The target was a KilAC domain-containing phage antirepressor protein from Paenibacillus, and the sequence used may represent just one domain of it. The site spanned helices, strands and loops, and offered a mix of histidines, other aromatic rings, basic side chains and small polar groups.

Target sequence: MSQPQKYLSTSALAKELKLQAKDLFGTLQEKGFIDRDNDNWVLTDKGKEIGGILKTHPQHGTYIAWEENIKNELTATLEENKLINATALSQHF

The binder was a nanobody (VHH), which began as: QVQLQESGGGLVQPGGSLRLSCAASGSTSYIDERGWYRQAPGKQRELVAAISSGGTITYADSVKGRFTISRDNAKNTVYLQMNSLKPEDTAVYYCTAYIDFIDRTYWGQGTQVTVSS

In silico complex, binder last:
Amino acid sequence: MSQPQKYLSTSALAKELKLQAKDLFGTLQEKGFIDRDNDNWVLTDKGKEIGGILKTHPQHGTYIAWEENIKNELTATLEENKLINATALSQHF
Amino acid sequence: QVQLQESGGGLVQPGGSLRLSCAASGSTSYIDERGWYRQAPGKQRELVAAISSGGTITYADSVKGRFTISRDNAKNTVYLQMNSLKPEDTAVYYCTAYIDFIDRTYWGQGTQVTVSS
């Protein structure tokens, strides 16, 4: 019995952070945690460092999941991004 | 994987009506949003209408009040009822299915709608 460690897909994590999935995927890409390879997202070394792992879905194949506790680290990243966006928003995007 | 098949395009006179259908097959229980886009000659592809799995509907301003998106979940099919058609509605119409789990949009092959006298 080695669980309680829980992993969330990117879309499940986005839902918990009250973001649309495509926005979180985009933010993670901008920060270098994931990258796009044709139709697939791939996990980078930086992404692994913040708690990303690869998992397999029966229908969708390989996908990226994140340790549930990563929410705290991602919140800091999203607040940093929000500060950049707030400055850009106050001038014009 | 999701496959999409559009039908119902054609030639219609201004003021007429047309109903597009889009049947989905494959991993349809995972689809988070179905939609319609269109592309007129020389123009960029634009959103026409979308419906989320939760029932939220979005329309482009240019079609509000004239077009209605609907769905039949039992048939895995979405519809676009197009009323009061104008020559400006002439385009290839594409249906879409978006799966947020993998951040992927599947596209149909498109169906031509021509509004002309």

Numbering runs sequentially along each chain and follows no antibody scheme. All structures and binding outcomes here were predicted by computer, and none was measured.

At the start, the target's H57, Q59, H60 and Y63 met the nanobody's CDR1 residues S27 and Y30 and its CDR3 residues I99, F101 and I102. Elsewhere in CDR3, Y98 and D100 lay against the target's helices, while D103 and R104 reached the area around target F25, R36, N40 and W41. Each candidate was made from the best design so far, called the parent, and compared with it.

The first candidate changed S to G at position 27 and S to E at position 29. S27 had hydrogen-bonded to the target's Q59, while S29 had no lasting contact. Predicted binding was weaker. G27 only grazed target Q59 and H60, and E29 grazed Q59. The lost hydrogen bond or the new negative charge could have been responsible.

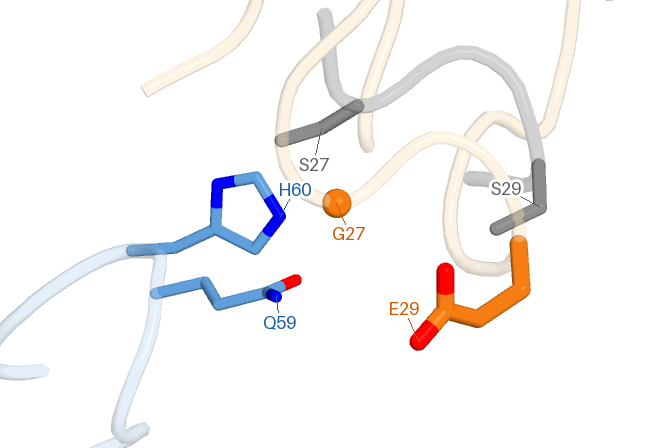
S to G at position 27 and S to E at position 29 beside target Q59 and H60, with old side chains gray, new ones orange and target residues blue. The close-ups each come from a single predicted structure, whose polar contacts are dashed; the discussion ignores those that don't recur across predictions.

S to E at position 29 was next paired with I to V at position 99, where isoleucine had rested against the target's H60. This weakened predicted binding greatly, and the nanobody could not be placed reliably. Glutamate 29, common to both candidates so far, was a possible cause.

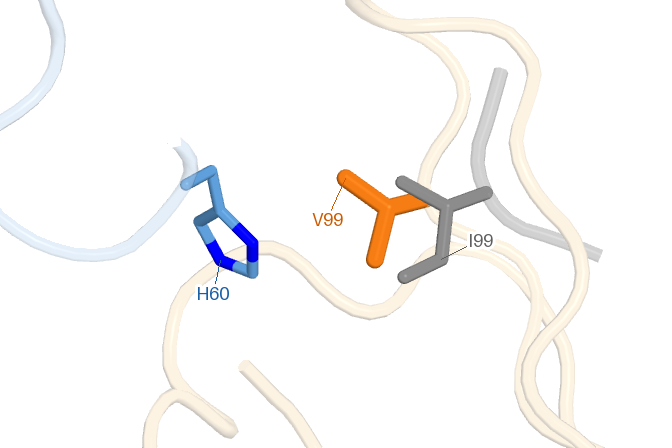
I to V at position 99, beside target H60.

Another candidate combined S to G at position 27 with F to L at position 101. The serine had bonded to target Q59, and the phenylalanine had touched target S9, H57, H60 and Y63. Predicted binding was stronger, and this became the parent. L101 kept the three rings as neighbors but let go of S9. Backbone hydrogen bonds appeared from binder Q1 to target Q59 and from binder S29 to target H60, and binder D103 formed a salt bridge with target K22, although binder Y30 and D100 lost some packing. A smaller hydrophobic side chain and a flexible glycine may together have let the loops settle better.

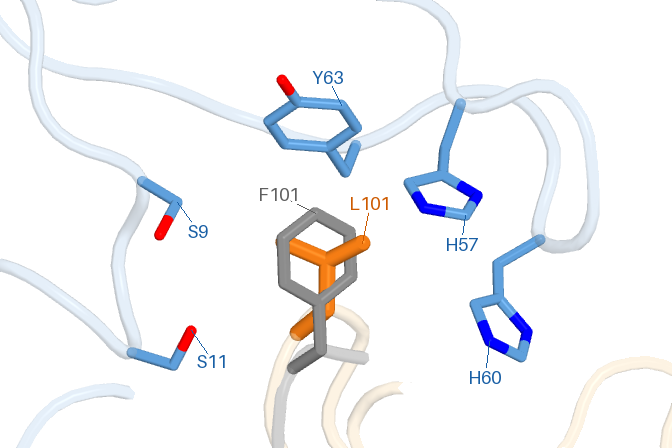
F to L at position 101, among target S9, H57, H60 and Y63.

On this parent, D to E at position 100 came with L to F at position 101. D100 had touched target S11, and L101 target H57, H60 and Y63. The result was weaker predicted binding. E100 moved to target A21 and F101 regained S9, but the newly acquired backbone bonds and salt bridge disappeared. The extra bulk plausibly undid the parent's fit.

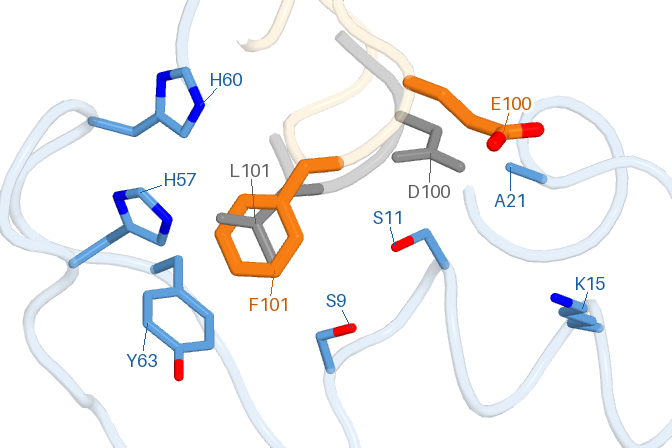
D to E at position 100 and L to F at position 101, near target S11, A21, H57, H60 and Y63.

Y to L at position 30 and L to N at position 101 replaced two neighbors of target H57, the latter also in contact with H60 and Y63. Predicted binding was much weaker, with no dependable arrangement of the complex. Asparagine is close to leucine in size but polar, so it may have suited the rings poorly, though losing the tyrosine could also have mattered.

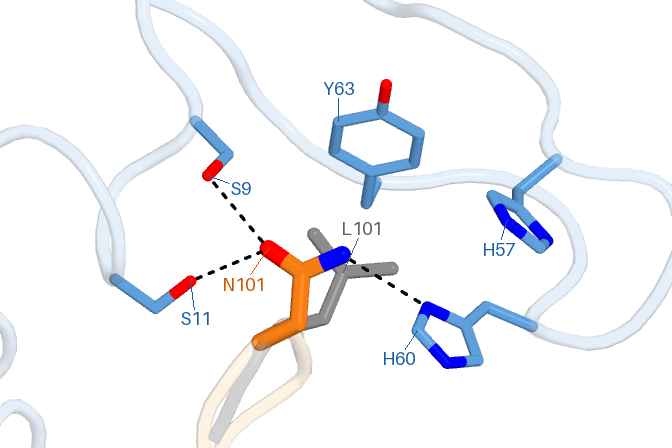
L to N at position 101, with target H57, H60 and Y63.

The next substitutions were G to S at position 27 and Y to F at position 98. G27 had brushed target Q59 and H60, and Y98 had lain along target K22. Predicted binding weakened sharply, and the model found no convincing placement. Since the starting design had docked with serine 27, the missing tyrosine hydroxyl was a suspect, but it was not tested alone.

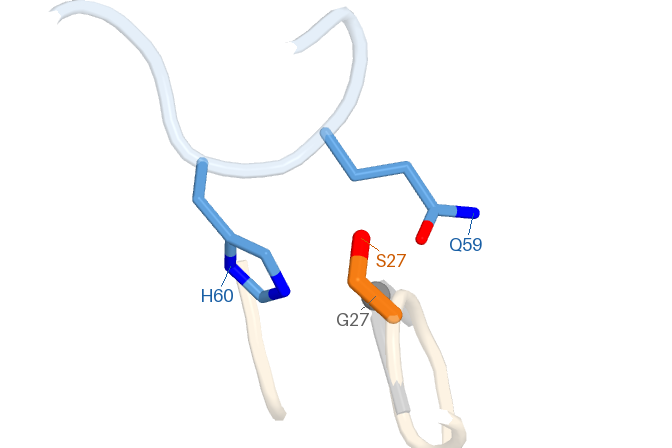
G to S at position 27 near target Q59 and H60, with the candidate overlaid on the parent's pose.

D to F at position 100 was tried with I to M at position 102. The old residues had touched target S11 and Y63, respectively. Binding was predicted to be far weaker, and the structure was too uncertain to read contacts from. A large ring may have fitted badly beside the small polar serine, or flexible methionine may have packed less firmly than isoleucine.

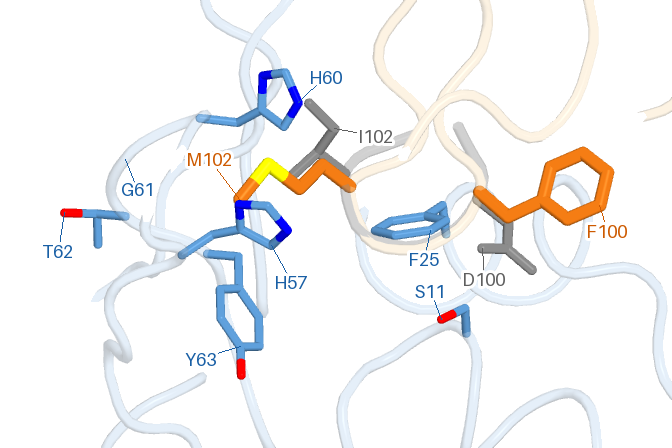
D to F at position 100 and I to M at position 102, near target S11, F25, H60 and Y63.

I to V at position 99 and I to L at position 102 altered the isoleucines lying against target H60 and Y63. Predicted binding was essentially unchanged, and the parent was kept. Each new residue held the same partner, and binder D103 gained a salt bridge to target R36. Both positions seemed to tolerate a modest change of aliphatic shape.

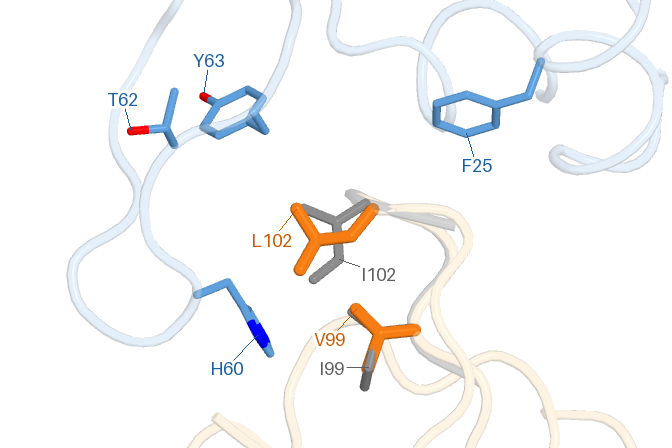
I to V at position 99 and I to L at position 102, with target F25, H60, T62 and Y63.

A further candidate carried T to R at position 28 and I to T at position 99. T28 had made glancing contact with target Q59, and I99 had leaned on target H60. Here predicted binding was weaker. R28 found no stable partner, while T99 stayed on H60 and the binder's G27 backbone bonded to Q59. The contacts did not explain the decline, though polarity at 99 or an unpaired charge at 28 might have contributed.

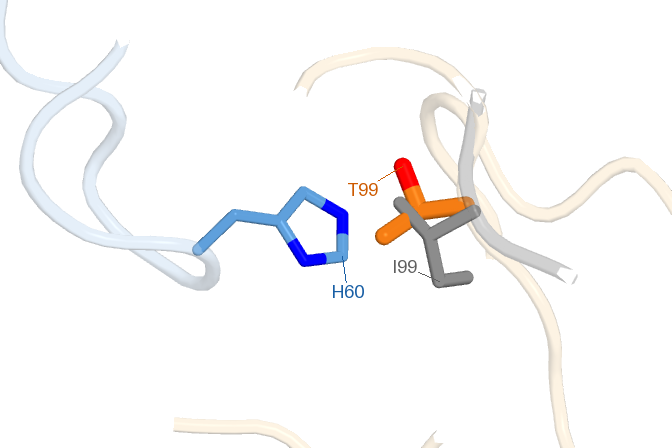
I to T at position 99, next to target H60.

Y to Q at position 98 and I to Y at position 102 replaced side chains that had met target K22 and Y63. Much weaker predicted binding followed, and the nanobody shifted on the target. Y102 spread over target H57, H60 and Y63, while Q98 only skimmed S11. Binder D32 gained a salt bridge to target K15, but the backbone bonds from binder Q1 and S29 were lost. Removing one ring and adding another probably favored a different, poorer fit.

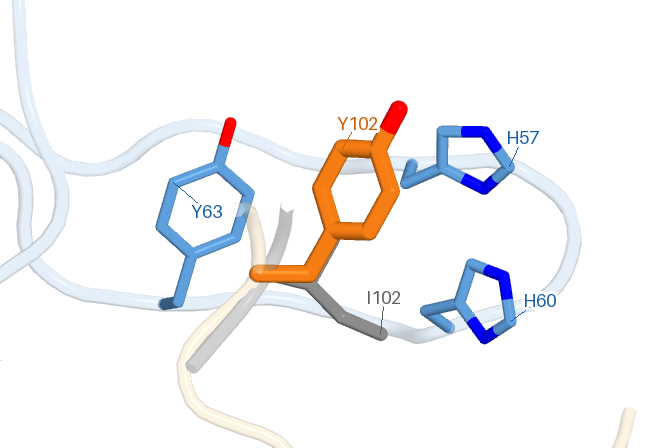
I to Y at position 102 by target H57, H60 and Y63, with the parent overlaid on the candidate's pose.

Next came D to E at position 103 and R to K at position 104. D103 had paired with target K22, touched F25 and W41, and hydrogen-bonded to W41, while R104 had bonded to target N40. Predicted binding weakened despite the conserved charges. The bonds to W41 and N40 survived, but E103 moved its salt bridge to target R36 and no longer packed against W41. Binder Y98 also left K22, and L101 left H60, suggesting that side-chain length and shape here helped position the whole loop.

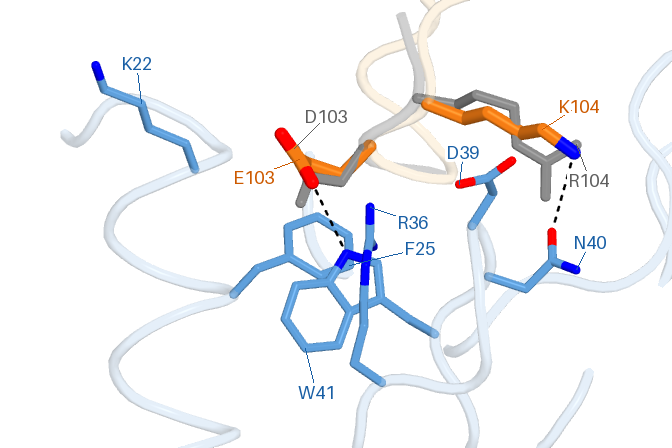
D to E at position 103 and R to K at position 104, among target K22, F25, R36, N40 and W41.

I to D at position 99 accompanied L to F at position 101. Both old residues had touched target H60, and L101 also H57 and Y63. The candidate was far weaker in predicted binding. D99 hydrogen-bonded to H60 and F101 reached target S9, but the binder's Q1 and S29 backbone bonds and D103 salt bridge vanished, as they had when phenylalanine last returned. Trading hydrophobic packing for a charged group at 99 likely added to the cost.

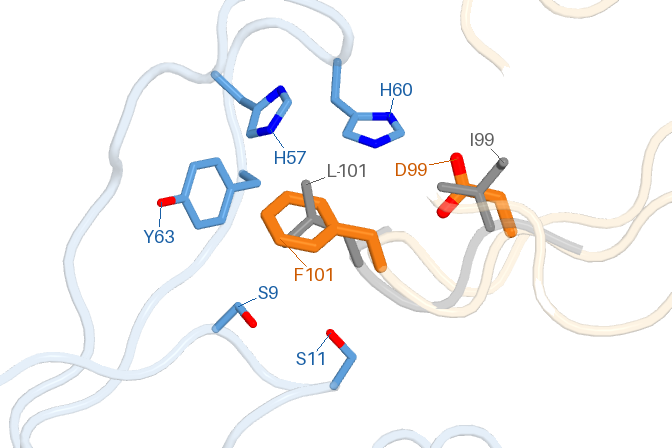
I to D at position 99 and L to F at position 101, with target S9, H57, H60 and Y63.

Two aromatic substitutions followed, Y to F at position 30 and Y to W at position 98, at tyrosines that had rested on target H57 and K22. Predicted binding was greatly weakened, leaving no trustworthy model of the complex. An aromatic ring alone was apparently not enough at one or both positions.

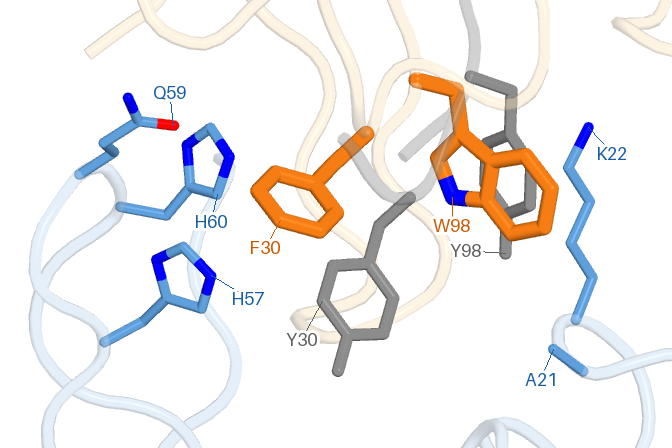
Y to F at position 30 and Y to W at position 98, near target K22, H57 and H60.

G to P at position 27 was combined with L to S at position 101. The glycine had lightly touched target Q59 and H60, and the leucine had sat among H57, H60 and Y63. This gave much weaker predicted binding and no settled placement. Serine offers little hydrophobic surface and proline restricts the backbone, so either could have disturbed the fit.

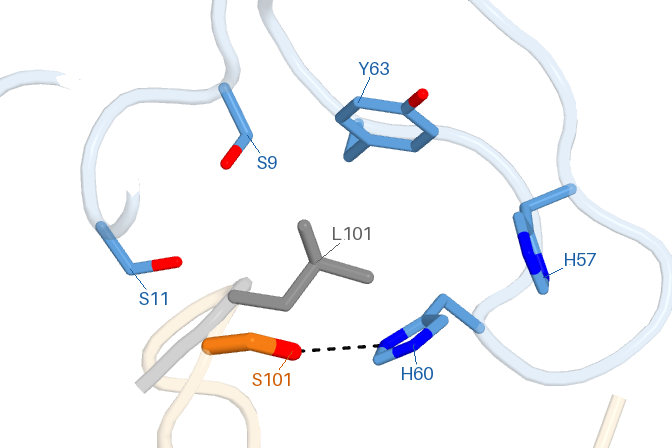
L to S at position 101, beside target H57, H60 and Y63.

Y to L at position 30 was then paired with L to W at position 101. Y30 had contacted target H57, which L101 had touched along with H60 and Y63. Predicted binding came out far weaker. L30 moved to H60, W101 added target S9, and binder D103 gained bonds to target R36, while binder D100 lost S11. The contacts gave no clear explanation, but tryptophan may have been too bulky, or the tyrosine hard to replace.

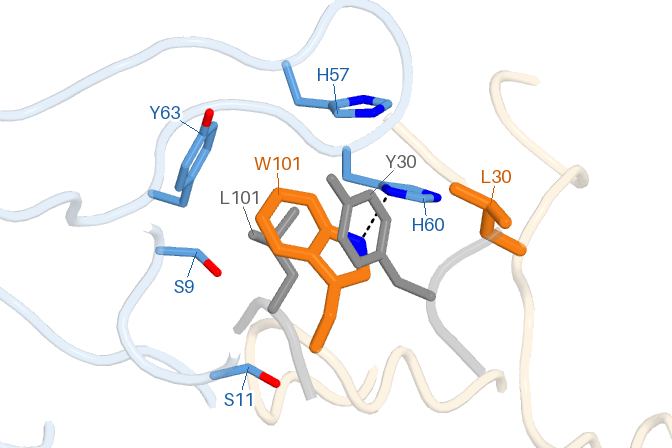
Y to L at position 30 and L to W at position 101, among target S9, S11, H57, H60 and Y63.

Y to W at position 98 and R to N at position 104 changed the partners of target K22 and N40. Predicted binding dropped steeply, and the nanobody's position was unresolved. Both candidates with tryptophan 98 had behaved this way, hinting that the larger ring fitted poorly, although each carried a second substitution.

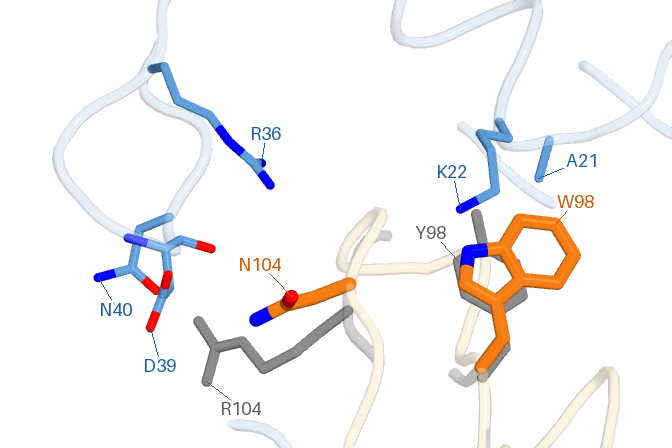
Y to W at position 98 and R to N at position 104 near target K22, D39 and N40, overlaid on the parent's pose.

Another pairing was I to L at position 99 with D to E at position 100, whose old side chains had met target H60 and S11. Binding was predicted to be weaker. L99 stayed against H60, but E100 again moved to target A21, and binder S29 and L101 lost their contacts with H60. The longer acid may have nudged CDR3 out of place.

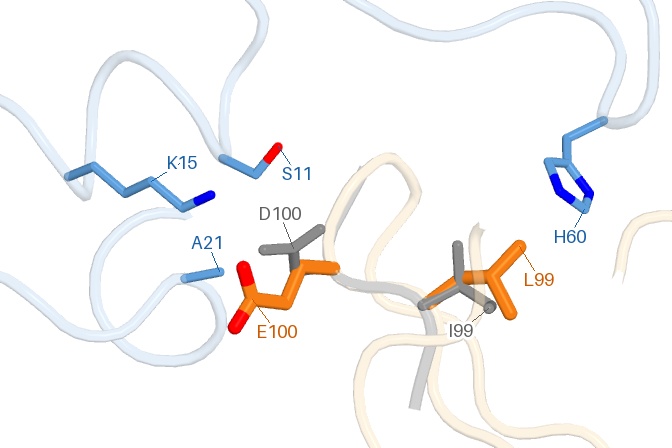
I to L at position 99 and D to E at position 100, with target S11, K15, A21 and H60.

S to V at position 29 came with R to G at position 104. The S29 backbone had bonded to target H60, and R104 to target N40. Predicted binding became much weaker. Neither new residue held a consistent contact, and binder D103 lost its salt bridge to K22, though binder Y106 gained a hydrogen bond to H60. Losing polar anchors in both loops was the likely cause.

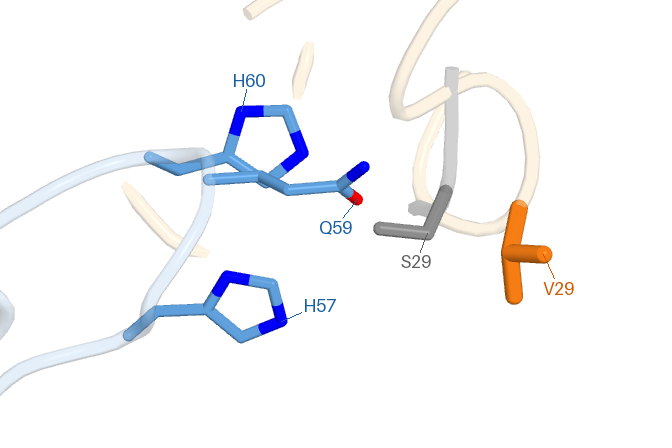
S to V at position 29, near target H57, Q59 and H60.

G to N at position 26 was tried with I to V at position 99. G26 had no regular contact with the target, while I99 had rested on its H60. Predicted binding was stronger, and both substitutions were kept. N26 still had no stable partner, V99 remained on H60, and binder Y30 now touched H60 too. Valine had brought no gain in its earlier pairings, so an indirect effect of asparagine on the shape of CDR1 was possible, but neither substitution was isolated.

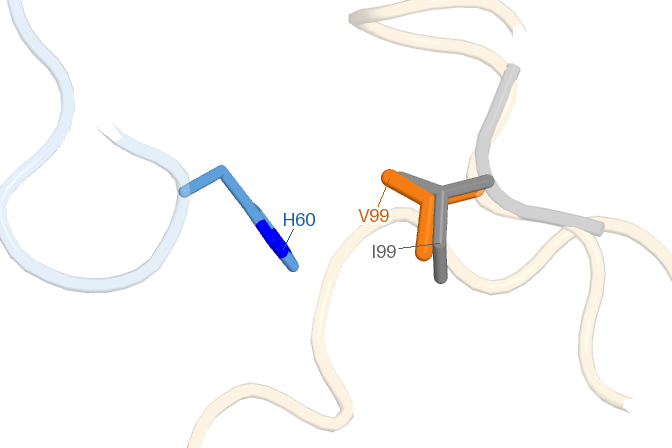
I to V at position 99, against target H60.

That candidate was the best overall. It differed from the start by G to N at position 26, S to G at position 27, I to V at position 99 and F to L at position 101. Its predicted binding was far stronger than the starting design's, and its interface was modelled with moderate confidence.

Final sequence: QVQLQESGGGLVQPGGSLRLSCAASNGTSYIDERGWYRQAPGKQRELVAAISSGGTITYADSVKGRFTISRDNAKNTVYLQMNSLKPEDTAVYYCTAYVDLIDRTYWGQGTQVTVSS

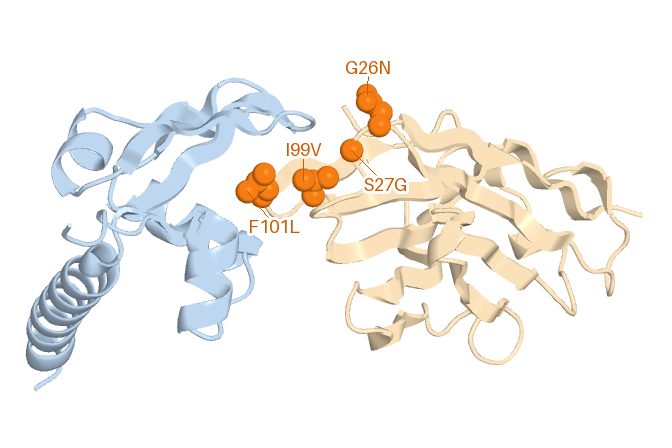
The whole final complex, with the target pale blue, the binder pale orange and side chains that differ from the start as orange spheres.

For this target, the predictions favored compact aliphatic side chains against the rings of H57, H60 and Y63: leucine at binder position 101, valine or isoleucine at 99, and isoleucine or leucine at 102. They favored glycine 27 and serine 29 in CDR1, whose backbones bonded to target H60 in the best design while binder Q1 bonded to Q59. That design also retained tyrosine 30 against the histidines, tyrosine 98 along target K22, aspartate 100 by S11, aspartate 103 at F25 and W41, and arginine 104 bonded to N40.

Because substitutions came in pairs, the evidence against any single one was tentative. The predictions disfavored candidates with polar or aromatic residues at binder position 101, polar or charged residues at 99, longer acids at 100 or 103, or replacements for S29, Y30, Y98 or R104. Overall they favored a close fit of modestly sized side chains around the target's histidines over added bulk.